Engineer: The target is an archaeal lipoate--protein ligase: MKIGIYEYKAKKGLIRATVSLFDDSIEVKITGDFLIFPEDMVWELENSLRGIKPEEELISRKVEEVLSNATMIGCTVDDFKKTIIGALREVVP

The starting antibody Fv, numbered sequentially along each chain, is: VH: QVQLVQSGAEVKKPGASVKVSCKAFGYTFTKPYMHWVRQAPGQGLEWVGWILPSNGATKYAQKFQGRVTMTRDTSISTAYMELSRLRSDDTAVYYCAREGSKVGFISSFVWGQGTMVTVSS VL: DIQMTQSPSSVSASVGDRVTIACRASQDIYDDLNWYQQRPGKAPQLLIYAANKLKSGVPSRFSGSGSGTDFTLTINSLQPEDFATYYCQQDIIFLLTFGGGTKLEIK

Structure prediction before any mutation:
Amino acid sequence: MKIGIYEYKAKKGLIRATVSLFDDSIEVKITGDFLIFPEDMVWELENSLRGIKPEEELISRKVEEVLSNATMIGCTVDDFKKTIIGALREVVP
Amino acid sequence: QVQLVQSGAEVKKPGASVKVSCKAFGYTFTKPYMHWVRQAPGQGLEWVGWILPSNGATKYAQKFQGRVTMTRDTSISTAYMELSRLRSDDTAVYYCAREGSKVGFISSFVWGQGTMVTVSS
Amino acid sequence: DIQMTQSPSSVSASVGDRVTIACRASQDIYDDLNWYQQRPGKAPQLLIYAANKLKSGVPSRFSGSGSGTDFTLTINSLQPEDFATYYCQQDIIFLLTFGGGTKLEIK
């Protein structure tokens, strides 16, 4: 199992993504110091990414789908995409 | 206040089954994963598996595959773990543990109080 | 999988002693390590998160250090309530993985 970590400094916050690669699927753990409402949206995002294929476009679509229903302060959907994809690139050639 | 309240202690004979419940309070039950962990007397903590309450998806540790079933009832915010074909070495305290918060770099599980299951002849 | 190895498995110590407990991960887990305290008959309680950060309400005699694969829990000036079992737990992936535990007993 390979693990990649990426931290991204948003306008008002810090986003950390940890990507774990299991054979042909991933898990993504999201941590950091950021404001997102409702707060359980982080679990929704993580759940949506558990077990999917390690593909940047698929991840980008999932992030957009989930976070389109969230309110974020000092960070954006793109900040989360960049963070997660940054972590993915550490475990996928 | 987040709290997990488990069913009471059970005494079972070898070959029987046990079903432990874990009722959740103070958070949206369907969103975080619920884990089950056991601890035999004088031993360390052993992961049994998890369930995602929203859709009922599960994953079990290999040694429990075929003997454990995790379910939930979202209408009463309750998770269940059933272990069948009990053996004396299944004697343990069984804990439910909700996956931790993802905000503020704190990722700690919230634990139930534990349910003692004793398997004896 | 990530394996967590604790040492020693038990320690005998007296009130007022300083104790250190080691934890090693089978691969780099950065600073994603938690320490739990478990008193007899109770569920584990979070003590330290992110390797070295004390959970609110935890006495300052507890401290954590390390990163990568090697981590240490230190208890300064042991108190009677500190005689318990201590577990490290990796927090980098969702799988709940603990070390084997270290039982701290009164000498």

Analyst: Every structure and binding outcome here comes from prediction, not measurement.

Engineer: What happens with VH K102R and G104H?

Analyst: The design ranks higher and becomes the parent. Arg102 keeps lysine's contacts and adds a salt bridge to target Glu46, packing against Lys29 and Ile30, and a backbone hydrogen bond with Gly32. His104 adds a hydrogen bond to target Asp33. Either mutation could be responsible.

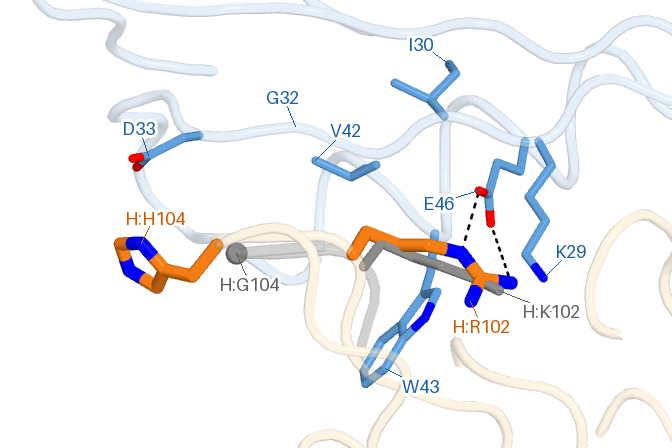
VH K102R and G104H, old side chains gray and new ones orange, with target residues including Gly32, Asp33 and Glu46 in blue. Only one of the repeated predictions is pictured each time, with dashes for its possible hydrogen bonds; the text follows the consensus of the predictions, so the two can differ.

Engineer: How about VH F105P?

Analyst: Predicted affinity is lower, so the parent stays. Phe105 lies across target Leu14, Arg16 and Thr31 through Asp33, and bonds to the Gly32 backbone. Proline, with neither an aromatic ring nor a backbone NH, only grazes target Glu39.

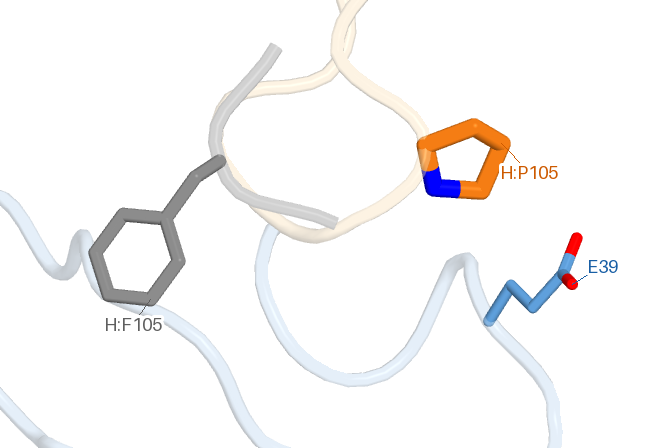
VH F105P near target Glu39, with the old binder overlaid on the new pose.

Engineer: And VH K31R and F105T with VL I92N?

Analyst: This ranks lower and is dropped. Arg31 reproduces lysine's contacts, but Thr105 exchanges the ring's broad packing for a hydrogen bond to target Glu39. Asn92 trades packing against target Ile3 and Thr18 for hydrogen bonds to Thr18. The new polar contacts apparently don't repay the lost packing.

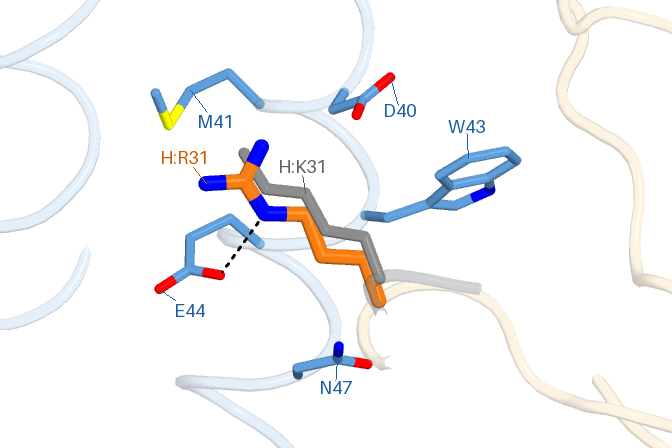
VH K31R with target Asp40, Trp43, Glu44 and Asn47.

Engineer: What do VH Y33W and R98W with VL I93N give?

Analyst: Far lower predicted affinity, so none is kept. Trp33 reaches target Trp43 but lacks tyrosine's hydrogen bond to Arg50. Trp98 loses arginine's contact with target Trp43, and Asn93 only skims target Met1, where isoleucine packs. The blame can't be assigned to one mutation.

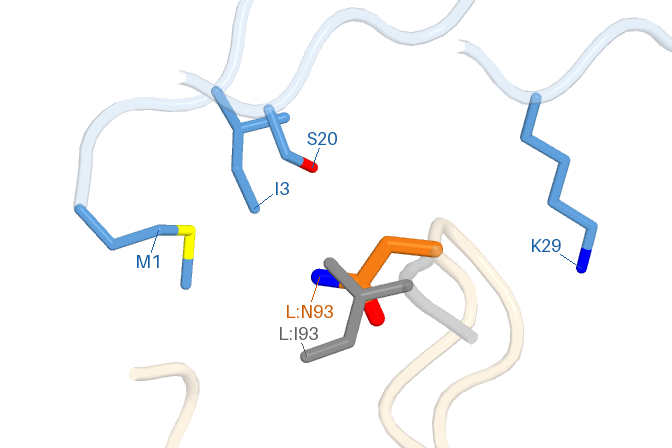
VL I93N with target Met1, Ile3, Ser20 and Lys29.

Engineer: What about VH K31S and P32G?

Analyst: The ranking is about level, and the parent stays. Ser31 replaces salt bridges to target Asp40 and Glu44 with a hydrogen bond to Asp40, while Gly32 nearly loses target Trp43. New contacts from VH Tyr33 to target Trp43 and Glu46 may compensate.

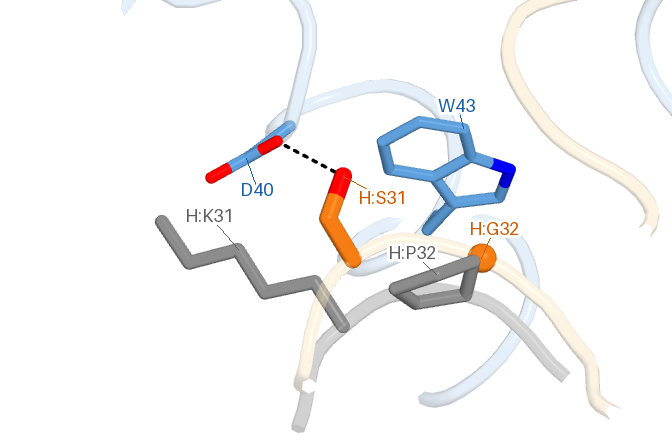
VH K31S and P32G near target Asp40 and Trp43, with the old binder overlaid on the new pose.

Engineer: How do VH G100E and R102P with VL I93L fare?

Analyst: They rank far lower and are discarded. Glu100 loses glycine's backbone hydrogen bond to target Trp43. Pro102 still meets target Val42 and Trp43 but gives up the bonds to Glu46 and Gly32. Leu93 adds contact with target Ile3, so the disrupted VH loop seems the likelier cause.

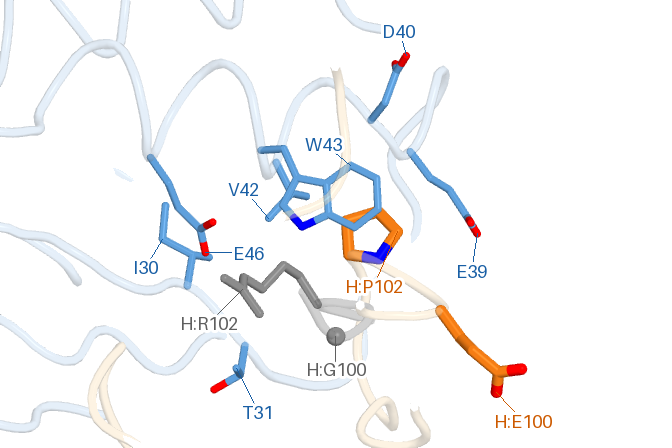
VH R102P and G100E with target residues including Glu39, Val42, Trp43 and Glu46.

Engineer: And VH R98S with R102L?

Analyst: Predicted affinity is far lower, so both arginines stay. Ser98 no longer reaches target Trp43. Leu102 keeps hydrophobic contact with target Val42 and Trp43, but cannot pair with Glu46 and loses the Gly32 backbone bond. That suggests packing alone is insufficient here, though neither mutation is isolated.

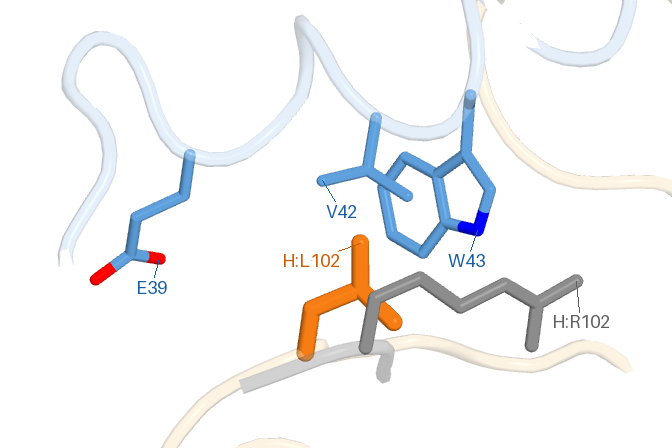
VH R102L near target Glu39, Val42 and Trp43, with the old binder overlaid on the new pose.

Engineer: Where does VH P32I with L52H land?

Analyst: It ranks lower than the parent and is set aside. Ile32 rests against target Trp43 as proline does, but His52 loses most of leucine's contact with target Asn47. VH Lys31 also slips off target Trp43, suggesting a less snug fit along this helix.

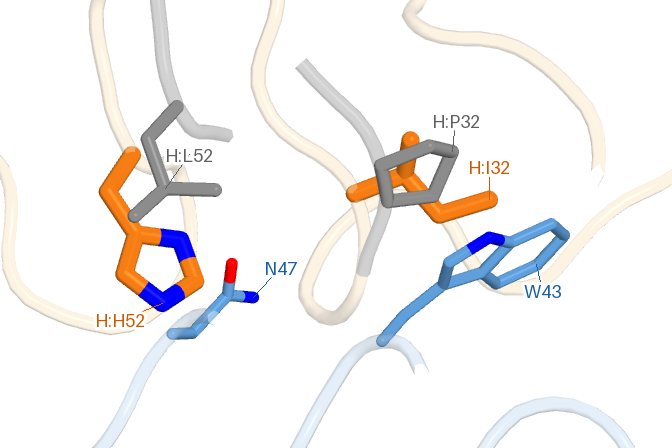
VH P32I and L52H with target Trp43 and Asn47.

Engineer: What does VH E99D do?

Analyst: Predicted affinity is essentially unchanged, and Glu99 stays. Glutamate only brushes target Lys29 and Trp43, and aspartate brushes just Trp43, so shortening it probably leaves little to lose.

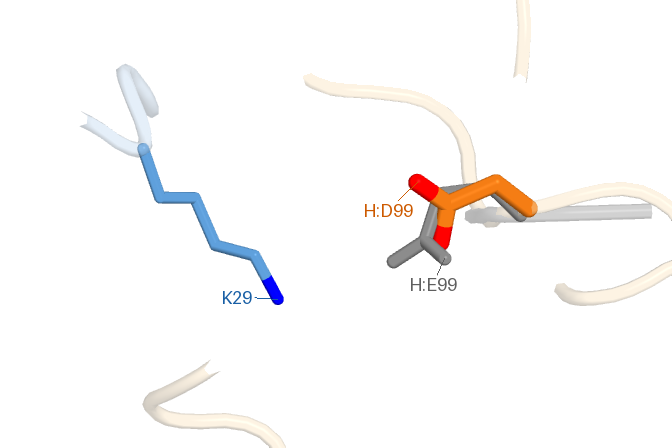
VH E99D with target Lys29.

Engineer: And VH Y33E?

Analyst: It ranks about the same and isn't adopted. Tyrosine's packing and hydrogen bond with target Arg50 give way to a salt bridge, apparently an even trade.

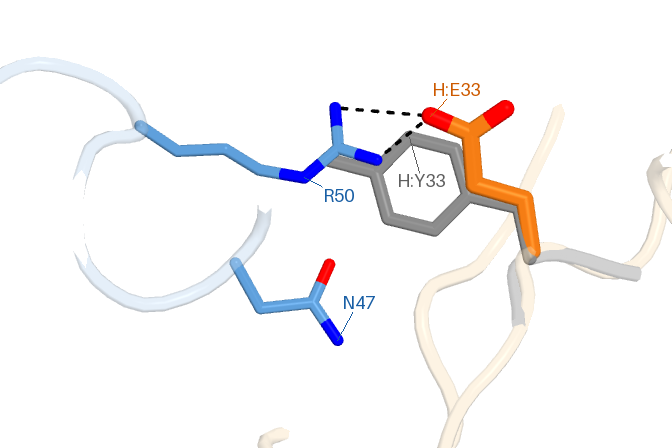
VH Y33E with target Asn47 and Arg50.

Engineer: And VH Y33R?

Analyst: This ranks higher and is the new parent. Arg33 gives up tyrosine's contacts with target Arg50 and puts a like charge beside it. Elsewhere, VL Ile93 gains target Ile3 while VL Ile2 loses target Met1. These contacts don't explain the improvement.

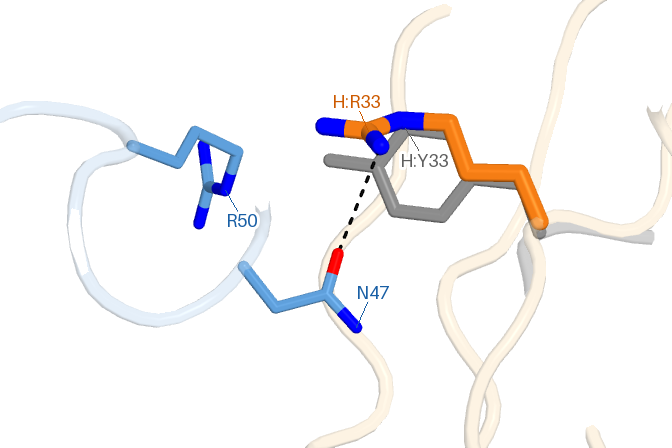
VH Y33R with target Asn47 and Arg50.

Engineer: What comes of VH A57R and R102H?

Analyst: Lower predicted affinity, so the parent stands. Arg57, like alanine, hardly meets target Arg50. His102 hydrogen-bonds to target Ile30, Gly32 and Glu46, but lacks arginine's salt bridge and its packing against Val42 and Trp43. A shorter, mostly neutral side chain probably suits this spot less well.

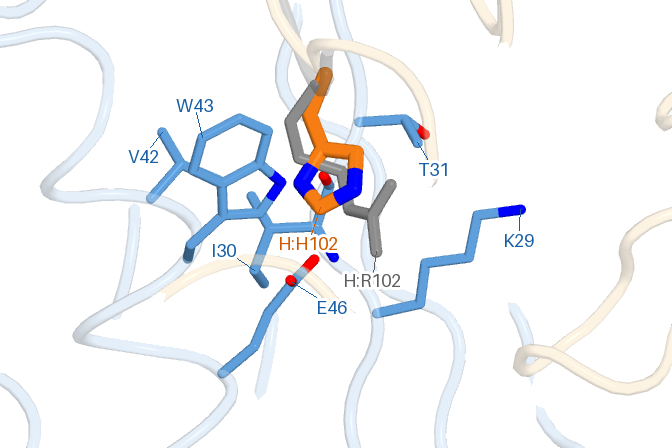
VH R102H with target residues including Ile30, Thr31 and Glu46.

Engineer: How about VH A57V with VL Y30D?

Analyst: The ranking hardly moves, and neither carries forward. Val57 gains packing against target Arg50, while Asp30 swaps tyrosine's contact with target Ile5 for a salt bridge to Arg16. Gains and losses may cancel.

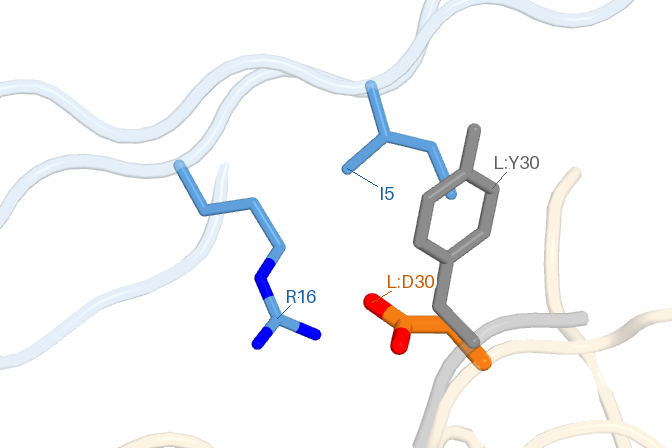
VL Y30D with target Ile5 and Arg16.

Engineer: What about VH V103I with VL D32F and I93T?

Analyst: Predicted affinity is higher, and all three enter the parent. Ile103 keeps valine's contacts with target Phe34 and Glu39. Phe32 replaces a salt bridge to target Arg16 with packing against Arg16 and Ile5. Thr93 loses target Met1, retains Ile3 and adds a backbone hydrogen bond to Lys29. Better coverage of the target's strands may help, but the credit belongs to the set.

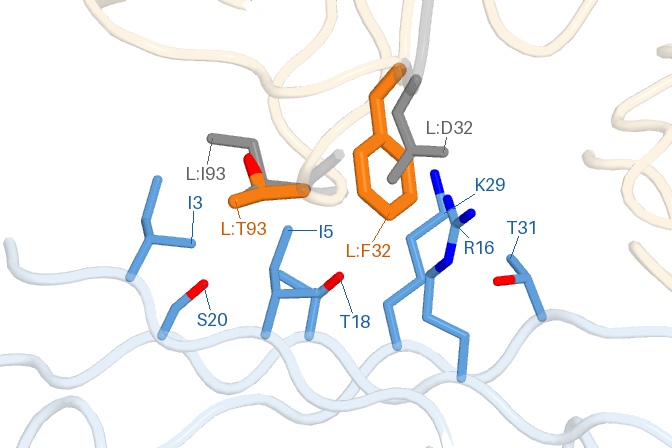
VL I93T and D32F with target residues including Ile3, Ile5, Arg16 and Lys29.

Engineer: And VH P32G alone?

Analyst: It ranks lower, so proline stays. Glycine loses most of the contact with target Trp43. VH Arg98 also leaves that ring, and VH Lys31 and Leu52 lose contacts with target Asn47. Proline may hold this region in shape, though the level result alongside VH K31S, in an earlier parent, suggests its value depends on context.

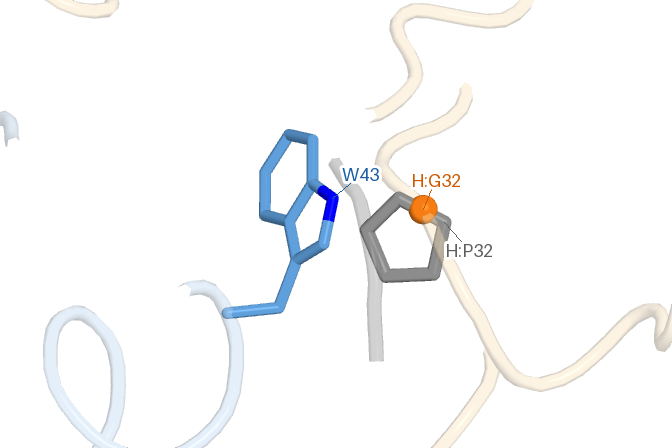
VH P32G with target Trp43.

Engineer: Which design is best overall?

Analyst: The one carrying VH Y33R, K102R, V103I and G104H with VL D32F and I93T. It ranks far higher than the start, with a confidently predicted interface.

Its sequence is: VH: QVQLVQSGAEVKKPGASVKVSCKAFGYTFTKPRMHWVRQAPGQGLEWVGWILPSNGATKYAQKFQGRVTMTRDTSISTAYMELSRLRSDDTAVYYCAREGSRIHFISSFVWGQGTMVTVSS VL: DIQMTQSPSSVSASVGDRVTIACRASQDIYDFLNWYQQRPGKAPQLLIYAANKLKSGVPSRFSGSGSGTDFTLTINSLQPEDFATYYCQQDITFLLTFGGGTKLEIK

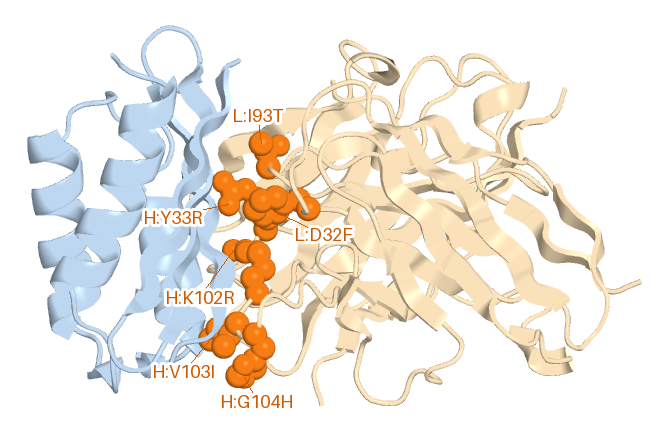
The final complex, target pale blue and binder pale orange, with side chains that differ from the start as orange spheres.

Engineer: What does this target want from a binder?

Analyst: The predictions favor a VH CDR3 that bonds to the backbone of target Gly32, with a long, positive Arg102 reaching target Glu46 and an aromatic Phe105 covering the neighboring strands. Alongside them, hydrophobic VH Ile103 meets target Phe34, and polar VH His104 bonds to target Asp33.

On the helix, they favor surrounding target Trp43 and Asn47 with VH Lys31, Pro32, Leu52, Arg98 and Gly100, though most of that evidence comes from combined mutations. On the strands, the preferred design sets aromatic VL Phe32 against target Ile5 and Arg16, hydrophobic VL Ile92 against target Ile3, and VL Thr93 and Phe94 against target Lys29. Arginine is favored at VH 33 for unclear reasons.

The predictions argue against proline at VH 102 or 105, giving up the salt bridge to target Glu46, and thinning the packing around target Trp43. Trading an aromatic contact for a new salt bridge brings no clear predicted gain.